# Side-chain substitutions in a minibinder against Apis Slx1

A tryptophan on a helix, with several arginines and lysines nearby, is the most distinctive residue of this site on the structure-specific endonuclease subunit Slx1 from Apis. The binder is a 70-residue helical miniprotein. All structures and outcomes here are computed, so statements about binding describe the predicted interface and rest on no experiment.

Target sequence: MENSEVIEHFYGVYLLYSMNPQFKGRIYVGFTVDPCRRLKEHNAGKEHKGARKTSDKGPWNMVLIIHGFLNKTSALRFEWAWQHPHKSRRLKHIYVSNAKKKLQQKRKIRFHLSVLSEMLKIGPWCRLPLTIRWLDYEFYEEYYSLVAS

Starting binder sequence: SVEEEMSREEAIELAQKFVDVRLNGGAPGKSLFELSPEQEAEVLKIVRKARDFDELFDLFDKFAARVAAQ

A model of the two together, with the target as the first chain:
Amino acid sequence: MENSEVIEHFYGVYLLYSMNPQFKGRIYVGFTVDPCRRLKEHNAGKEHKGARKTSDKGPWNMVLIIHGFLNKTSALRFEWAWQHPHKSRRLKHIYVSNAKKKLQQKRKIRFHLSVLSEMLKIGPWCRLPLTIRWLDYEFYEEYYSLVAS
Amino acid sequence: SVEEEMSREEAIELAQKFVDVRLNGGAPGKSLFELSPEQEAEVLKIVRKARDFDELFDLFDKFAARVAAQ
């Protein structure tokens, strides 16, 4: 197989926020190569390729997407760590305190933005050419207040 | 250990994503690869073998390469 060619692909790890008042504060972290299609799938439910955890909690809004991963496997590693900071070797030392657990329970979006900011500071992720594409400006301001602190 | 931190369902789903990378090349709209019962058993052996998640991801990458070569 001749794989000397560099093929640029979009590998994105994204954050959804539920716009449904009955599920206020619900979020979802996922991976996609096509964010527009994937958001439509989540809003259509599991019977139309949506995820079980997002079904019937829509409509969903995409807050941001991280991209610039060199391959799909690198993006999958990032997605897992962001979904499970308490299980990640590089993150779990930060997320054992009761204050962080309370933040996760009460302010899920702020918690996940905090996790993202920590992930981008540490190896291997700090060495990757990652870009945050913001799709929701309210959360953009919240994120950069976390980074400044 | 990894086995204490990852359910059977989580392991199968994650392994399916690793295989999907190699078979679909990131093509939009493709369904996740469905593992055979033998492949699911191999995935669970990997979860028991892996000492941490870094090793798990390396083993899943190798597993996906083997499956994609079939």
């Amino acid at each position: 197989m001749e794989n000397s060619e560099v093929i640029e692909h979009f590998y994105g790890v994204y954050l959804l926020y539920s716009m449904n008042p009955q599920f206020k504060g619900r979020i979802y972290v996922g991976f996609t190569v096509d964010p527009c299609r994937r958001l439509k799938e989540h809003n259509a439910g599991k019977e139309h390729k949506g995820a079980r955890k997002t079904s019937d909690k829509g409509p969903w809004n995409m807050v941001l997407i991280i991209h610039g991963f060199l391959n799909k496997t690198s993006a999958l590693r990032f997605e897992w760590a962001w979904q499970h900071p308490h299980k990640s070797r590089r993150l779990k030392h930060i997320y054992v305190s009761n204050a962080k657990k309370k933040l996760q329970q009460k302010r899920k979006i702020r918690f996940h933005l905090s996790v993202l900011s920590e992930m981008l500071k540490i190896g291997p992720w700090c060495r990757l050419p990652l870009t945050i594409r913001w799709l929701d400006y309210e959360f953009y301001e919240e994120y950069y207040s976390l980074v400044a602190s | 250990s990894v086995e204490e931190e990852m359910s059977r369902e989580e392991a199968i789903e994650l392994a399916q994503k690793f295989v999907d990378v190699r078979l679909n090349g990131g093509a939009p709209g493709k369904s996740l690869f469905e593992l055979s019962p033998e492949q699911e058993a191999e995935v669970l052996k990997i979860v028991r073998k892996a000492r941490d998640f870094d090793e798990l991801f390396d083993l899943f990458d190798k597993f996906a390469a083997r499956v994609a070569a079939q």

Each round makes substitutions in the best design so far and is judged against it.

## 1. E5->D

Binder E5 lies in a loop near the N terminus, and has no assignable contacts because the starting design cannot be placed reliably on the target. Shortening it to aspartate is predicted to be tolerated, with no real gain. The placement stays uncertain, and the substitution is not kept.

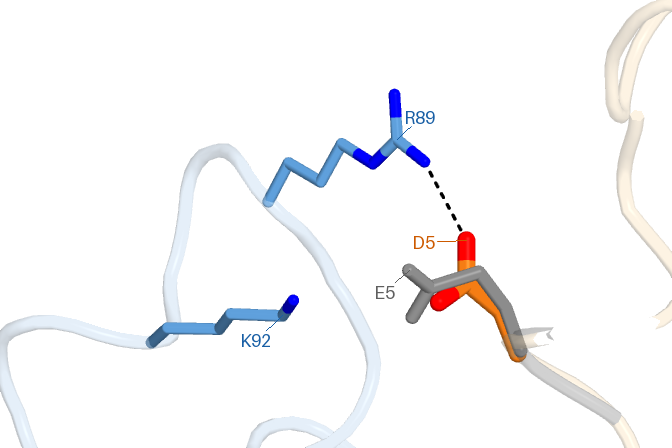
E5->D near target R89 and K92, with the old binder laid onto the new pose, the old side chain gray, the new one orange and target residues blue. In every panel, a dashed line is a polar contact in that particular model; the text goes by what most predictions agree on, which may be fewer bonds.

## 2. E10->K + F57->L

This round reverses a charge in binder helix 1 and replaces an aromatic ring in helix 3, neither with known partners. Computed binding goes down. No dependable pose emerges, and the effects of the two substitutions cannot be separated.

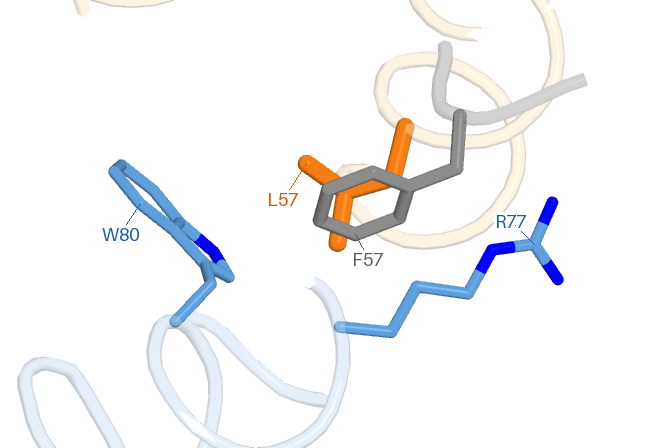
F57->L beside target R77 and W80.

## 3. F57->V

Binder F57, still without defined contacts, becomes a small, branched valine. The substitution is predicted to be damaging. Valine offers less hydrophobic surface and suits helices less well, but there is no trustworthy pose to support either explanation.

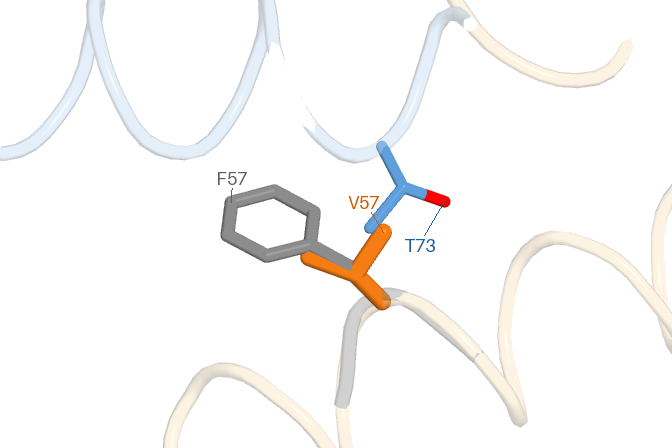
F57->V near target T73, with the old binder laid onto the new pose.

## 4. D20->M

In binder helix 1, D20 has no established partner and gives way to a flexible, nonpolar methionine. Computed binding is essentially unchanged. Removing this charge does not settle the binder on the target, and D20 stays.

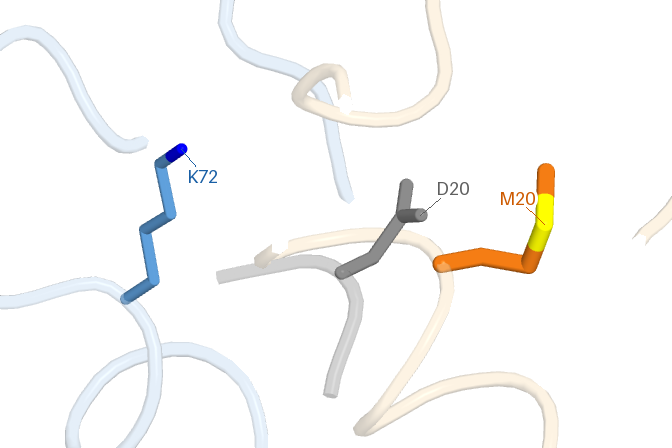
D20->M near target K72.

## 5. M6->Y

Tyrosine replaces M6, a binder loop residue whose contacts are unresolved. The prediction is that this is damaging. A rigid ring may fit less easily than methionine, though the variant has no reliable placement to show it.

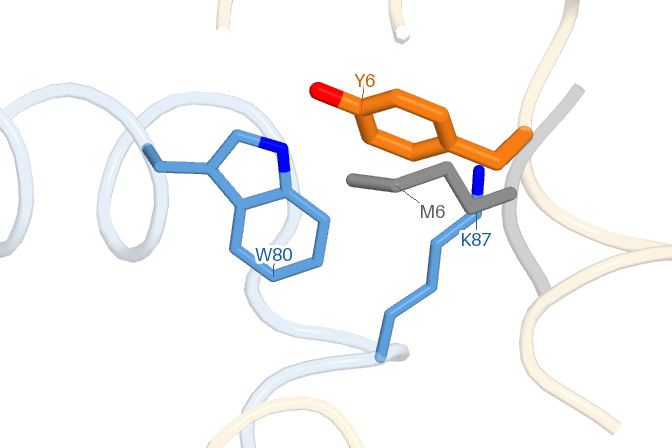
M6->Y near target W80 and K87.

## 6. E10->D

Binder E10, with no partner yet defined, loses one methylene group and keeps its charge. The change is predicted to be tolerated. It brings neither an advantage nor a credible pose, so the starting sequence remains the best design so far.

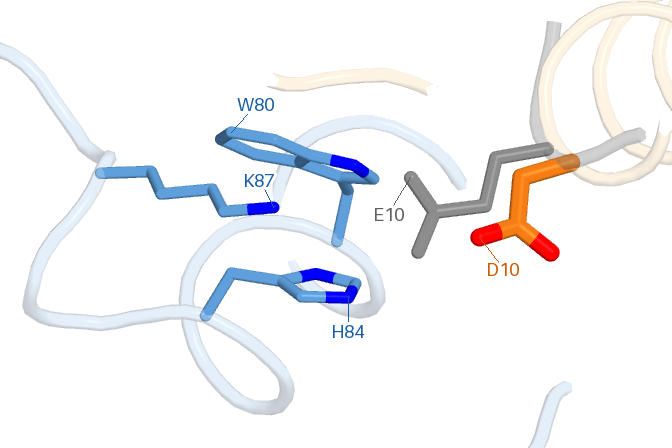
E10->D near target W80, H84 and K87.

## 7. A27->E

A27, in the loop after binder helix 1 and likewise without assigned contacts, becomes glutamate. Computed binding goes up sharply, and the binder now takes a defined pose. E27 rests against target T32, hydrogen bonds to it and forms a salt bridge with target R37. Its carboxylate probably anchors the loop through polar interactions that alanine's methyl group cannot make. The substitution is carried forward.

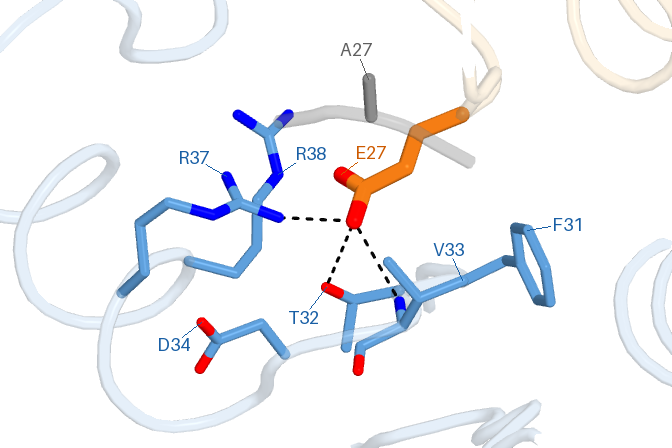
A27->E among target F31, T32, V33 and R37, with the old binder laid onto the new pose.

## 8. E5->Y + P28->L

Binder E5 makes a backbone hydrogen bond to target K87, while loop residue P28 lies against target F31 and L76. Replacing both is predicted to be severely damaging, and the defined pose is lost. Proline may hold the loop in a shape that presents E27, but the tyrosine could also be responsible.

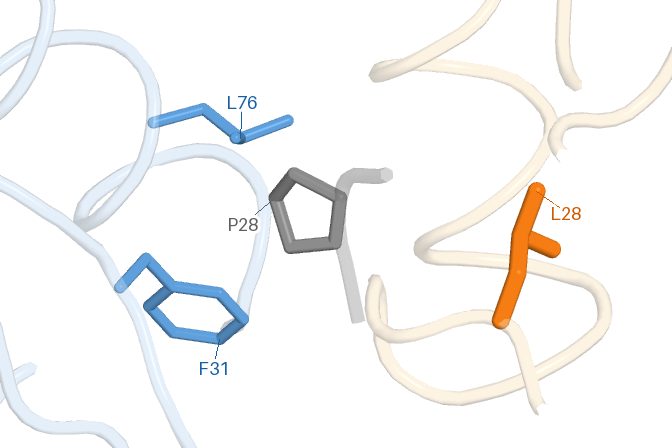
P28->L near target F31 and L76, with the variant laid onto the earlier pose.

## 9. L23->V

Binder loop residue L23, which makes no lasting contact with the target, is shortened to valine. Computed binding goes down. V23 makes no lasting contact either, and although binder E27 gains packing against target R37, the contacts do not explain the decline.

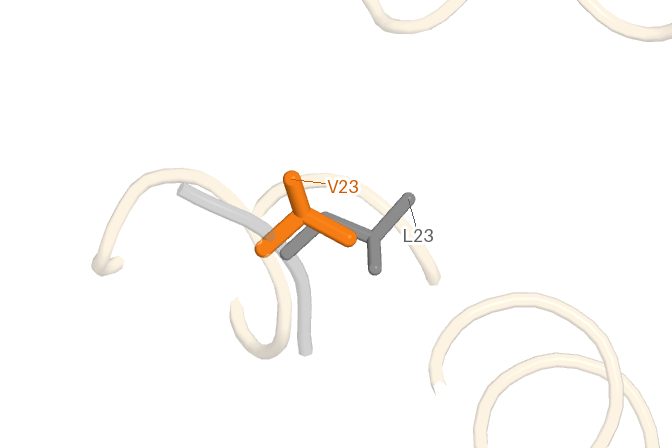
L23->V, with no target residue close enough to draw.

## 10. E27->W

Tryptophan takes the place of binder E27, the partner of target T32 and R37. Computed binding drops steeply, and the binder can no longer be placed with confidence. A bulky, neutral indole cannot form the salt bridge, which probably accounts for part of the loss.

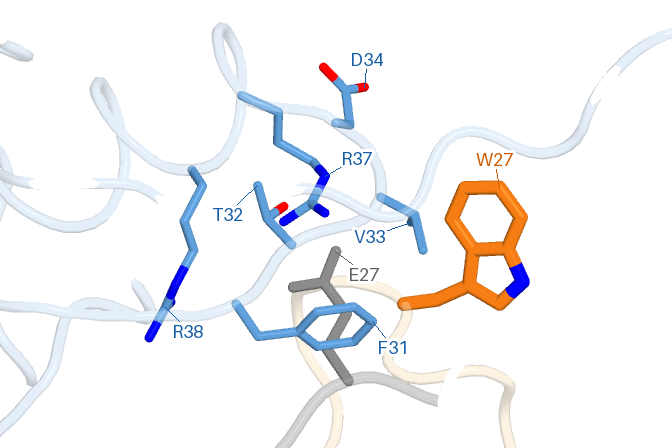
E27->W near target T32, V33 and R37, with the variant laid onto the earlier pose.

## 11. F57->Y

Binder F57 now sits against target R77 and W80, and this round adds a hydroxyl to its ring. That addition is predicted to be highly damaging, leaving no reliable pose. One possible reason is that the spot offers the hydroxyl neither room nor a hydrogen-bonding partner.

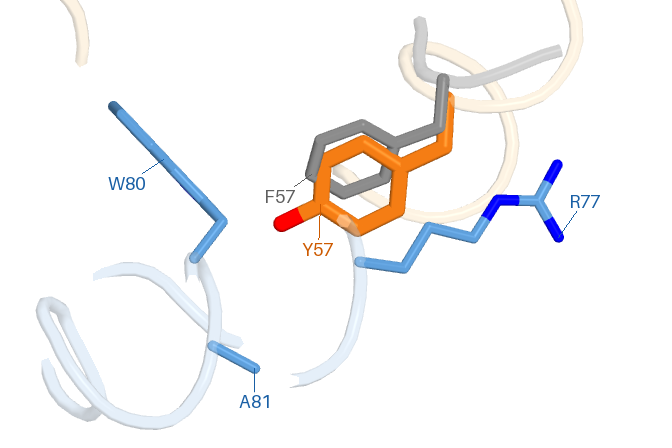
F57->Y beside target R77, W80 and A81.

## 12. E27->Y

Binder E27, bonded to target T32 and R37, becomes tyrosine. Computed binding goes down. The pose shifts, Y27 only grazes target R38, and binder P28 leaves target F31. Elsewhere, binder E5 gains a salt bridge to target K92, binder M6 meets target W80, and binder D54 makes a backbone hydrogen bond to target R77. These gains apparently fall short of replacing the glutamate anchor.

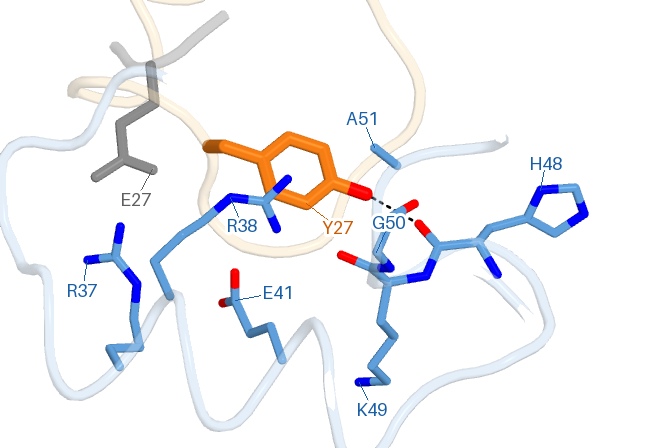
E27->Y near target R37, R38, E41 and K49.

## 13. E27->Y + D61->L

The same tyrosine is paired with leucine in place of binder D61, a helix 3 residue that touches and hydrogen bonds to target T73. The pair is predicted to be strongly damaging, and no convincing pose remains. Since tyrosine alone costs less, losing the bond to T73 plausibly adds to the harm.

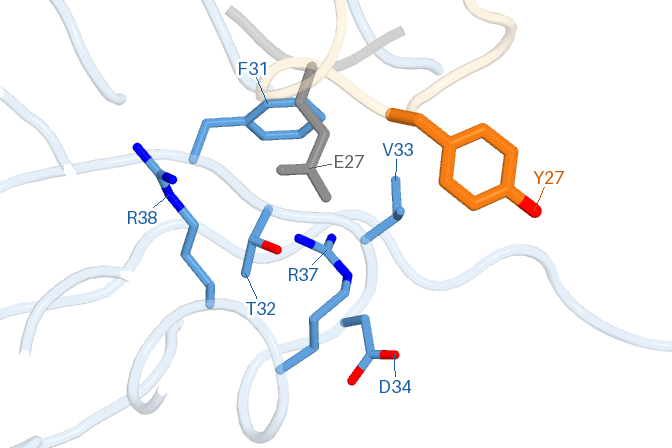
E27->Y near target T32, V33 and R37, with the variant laid onto the earlier pose.

## 14. N24->K

N24, a binder loop residue with no persistent target contact, becomes lysine. This is predicted to be advantageous. K24 finds no steady partner either, so the contacts leave the gain unexplained, though an effect on loop shape is possible. K24 joins E27 in the best design so far.

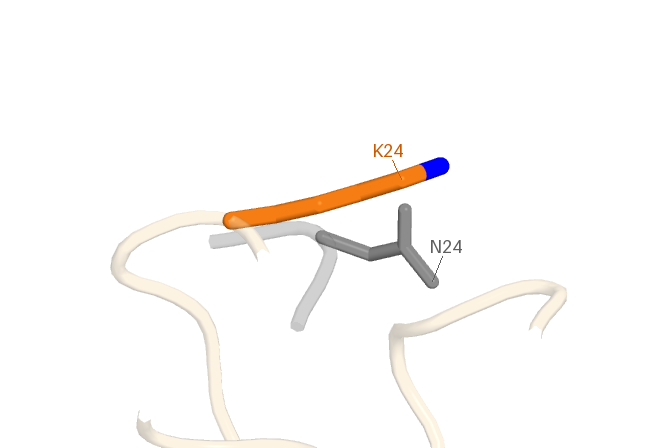
N24->K, with no target residue near enough to show.

## 15. E27->R + D58->N

Binder E27 now engages target V33, by packing and a hydrogen bond to its backbone, as well as T32 and R37. Binder D58, in helix 3, forms a salt bridge with target R77. With the first charge reversed and the second neutralized, computed binding falls a long way. The pose becomes uncertain, probably because two target arginines lose their acidic partners, although each substitution's share is unknown.

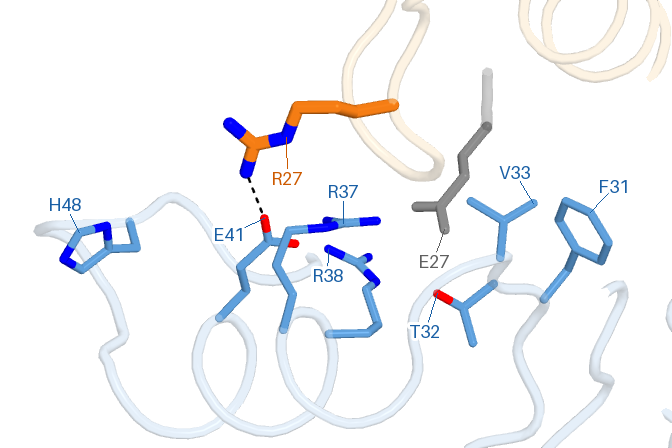
E27->R near target T32, R37, R38 and E41.

## 16. F53->Y

F53 in binder helix 3 leans on target W80. Converting it to tyrosine is predicted to be damaging. Y53 keeps W80 and also reaches target K87, but binder E27 loses its packing against target V33, and binder K30 loses a salt bridge with target E41. The local gain may come at the expense of the loop's fit.

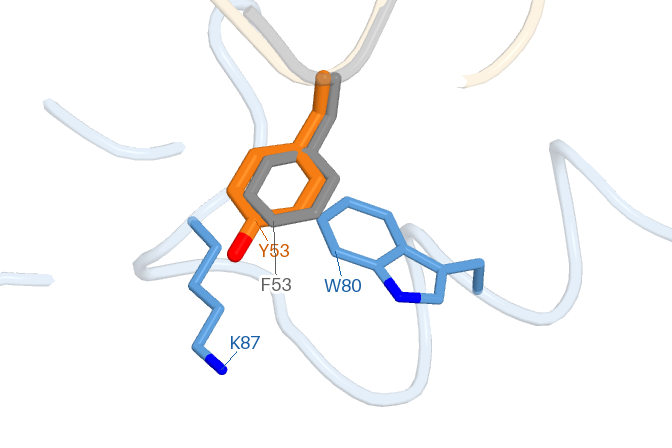
F53->Y beside target W80 and K87.

## 17. I12->L + F18->Y

Both positions are in binder helix 1, where I12 has no stable target contact and F18 lies against target T73 and L76. Computed binding goes up markedly. L12 still has no steady partner and Y18 touches the same two residues, so the contacts offer no explanation. Leucine's helix preference or tyrosine's polar tip might help, but neither is tested alone. Both are carried forward.

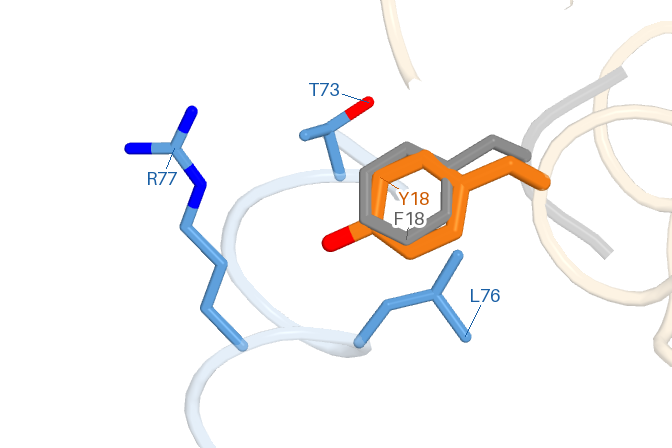
F18->Y beside target T73, L76 and R77.

## 18. F57->W + D58->T

Binder F57 contacts target R77 and W80, and its neighbor D58 pairs with the charge of R77. Substituting both is predicted to be very damaging. W57 retains both partners and binder M6 gains contact with W80, but T58 scarcely reaches R77 and binder D61 stops packing against target T73. The lost salt bridge, the larger ring or both may be the cause.

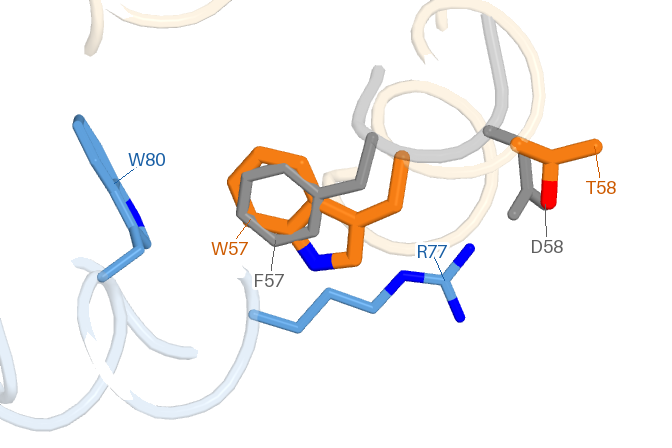
F57->W + D58->T beside target R77 and W80.

## 19. E27->R

Arginine alone replaces binder E27, which holds target T32, V33 and R37. Computed binding goes down drastically, and the placement is again unreliable. The likely reason is that a positive side chain gives up the carboxylate's bonds and is repelled by R37.

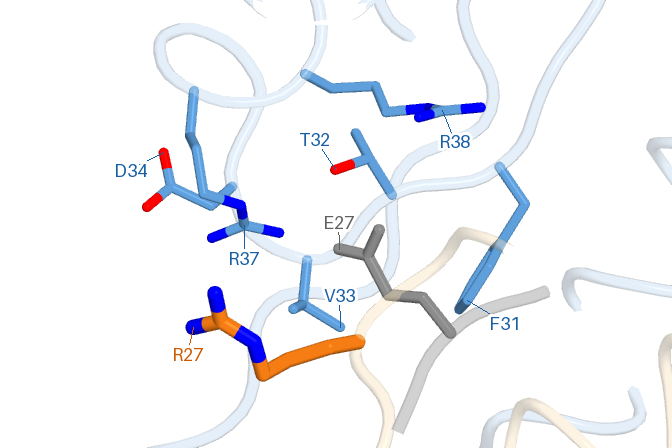
E27->R among target T32, V33, R37 and R38.

## The best design and what the target wants

The best design overall comes from round 17 and carries I12->L + F18->Y + N24->K + A27->E. Its predicted binding is far better than that of the start, and its interface is modelled with confidence.

Final binder sequence: SVEEEMSREEALELAQKYVDVRLKGGEPGKSLFELSPEQEAEVLKIVRKARDFDELFDLFDKFAARVAAQ

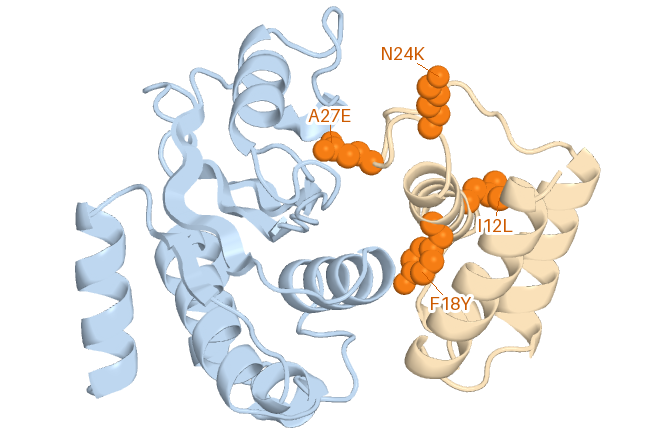
The final complex, with the target pale blue, the binder pale orange and side chains that differ from the start as orange spheres.

The predictions favor a glutamate at binder position 27, reaching target T32, V33 and R37. They also favor a hydrophobic center: binder L14, F53 and F57 gather around target W80, while binder Y18, V21 and P28 cover target F31, T73 and L76 between them. Phenylalanine fares best among the residues tried at 53 and 57.

Complementary polar residues surround this center in the model. Binder E10 pairs with target K87, D54 with R89 and R90, D58 with R77, K17 with E79, and K30 with E41, while binder D61 hydrogen bonds to target T73. Most of these pairings are not tested individually. The predictions also favor binder L23, K24 and the combination of L12 with Y18, for reasons the contacts do not reveal.

They disfavor aromatic or positive side chains at binder position 27, tyrosine at 53 or 57, and valine at 23 or 57. Binder P28, D58 and D61 also appear worth keeping, although that evidence comes only from paired substitutions.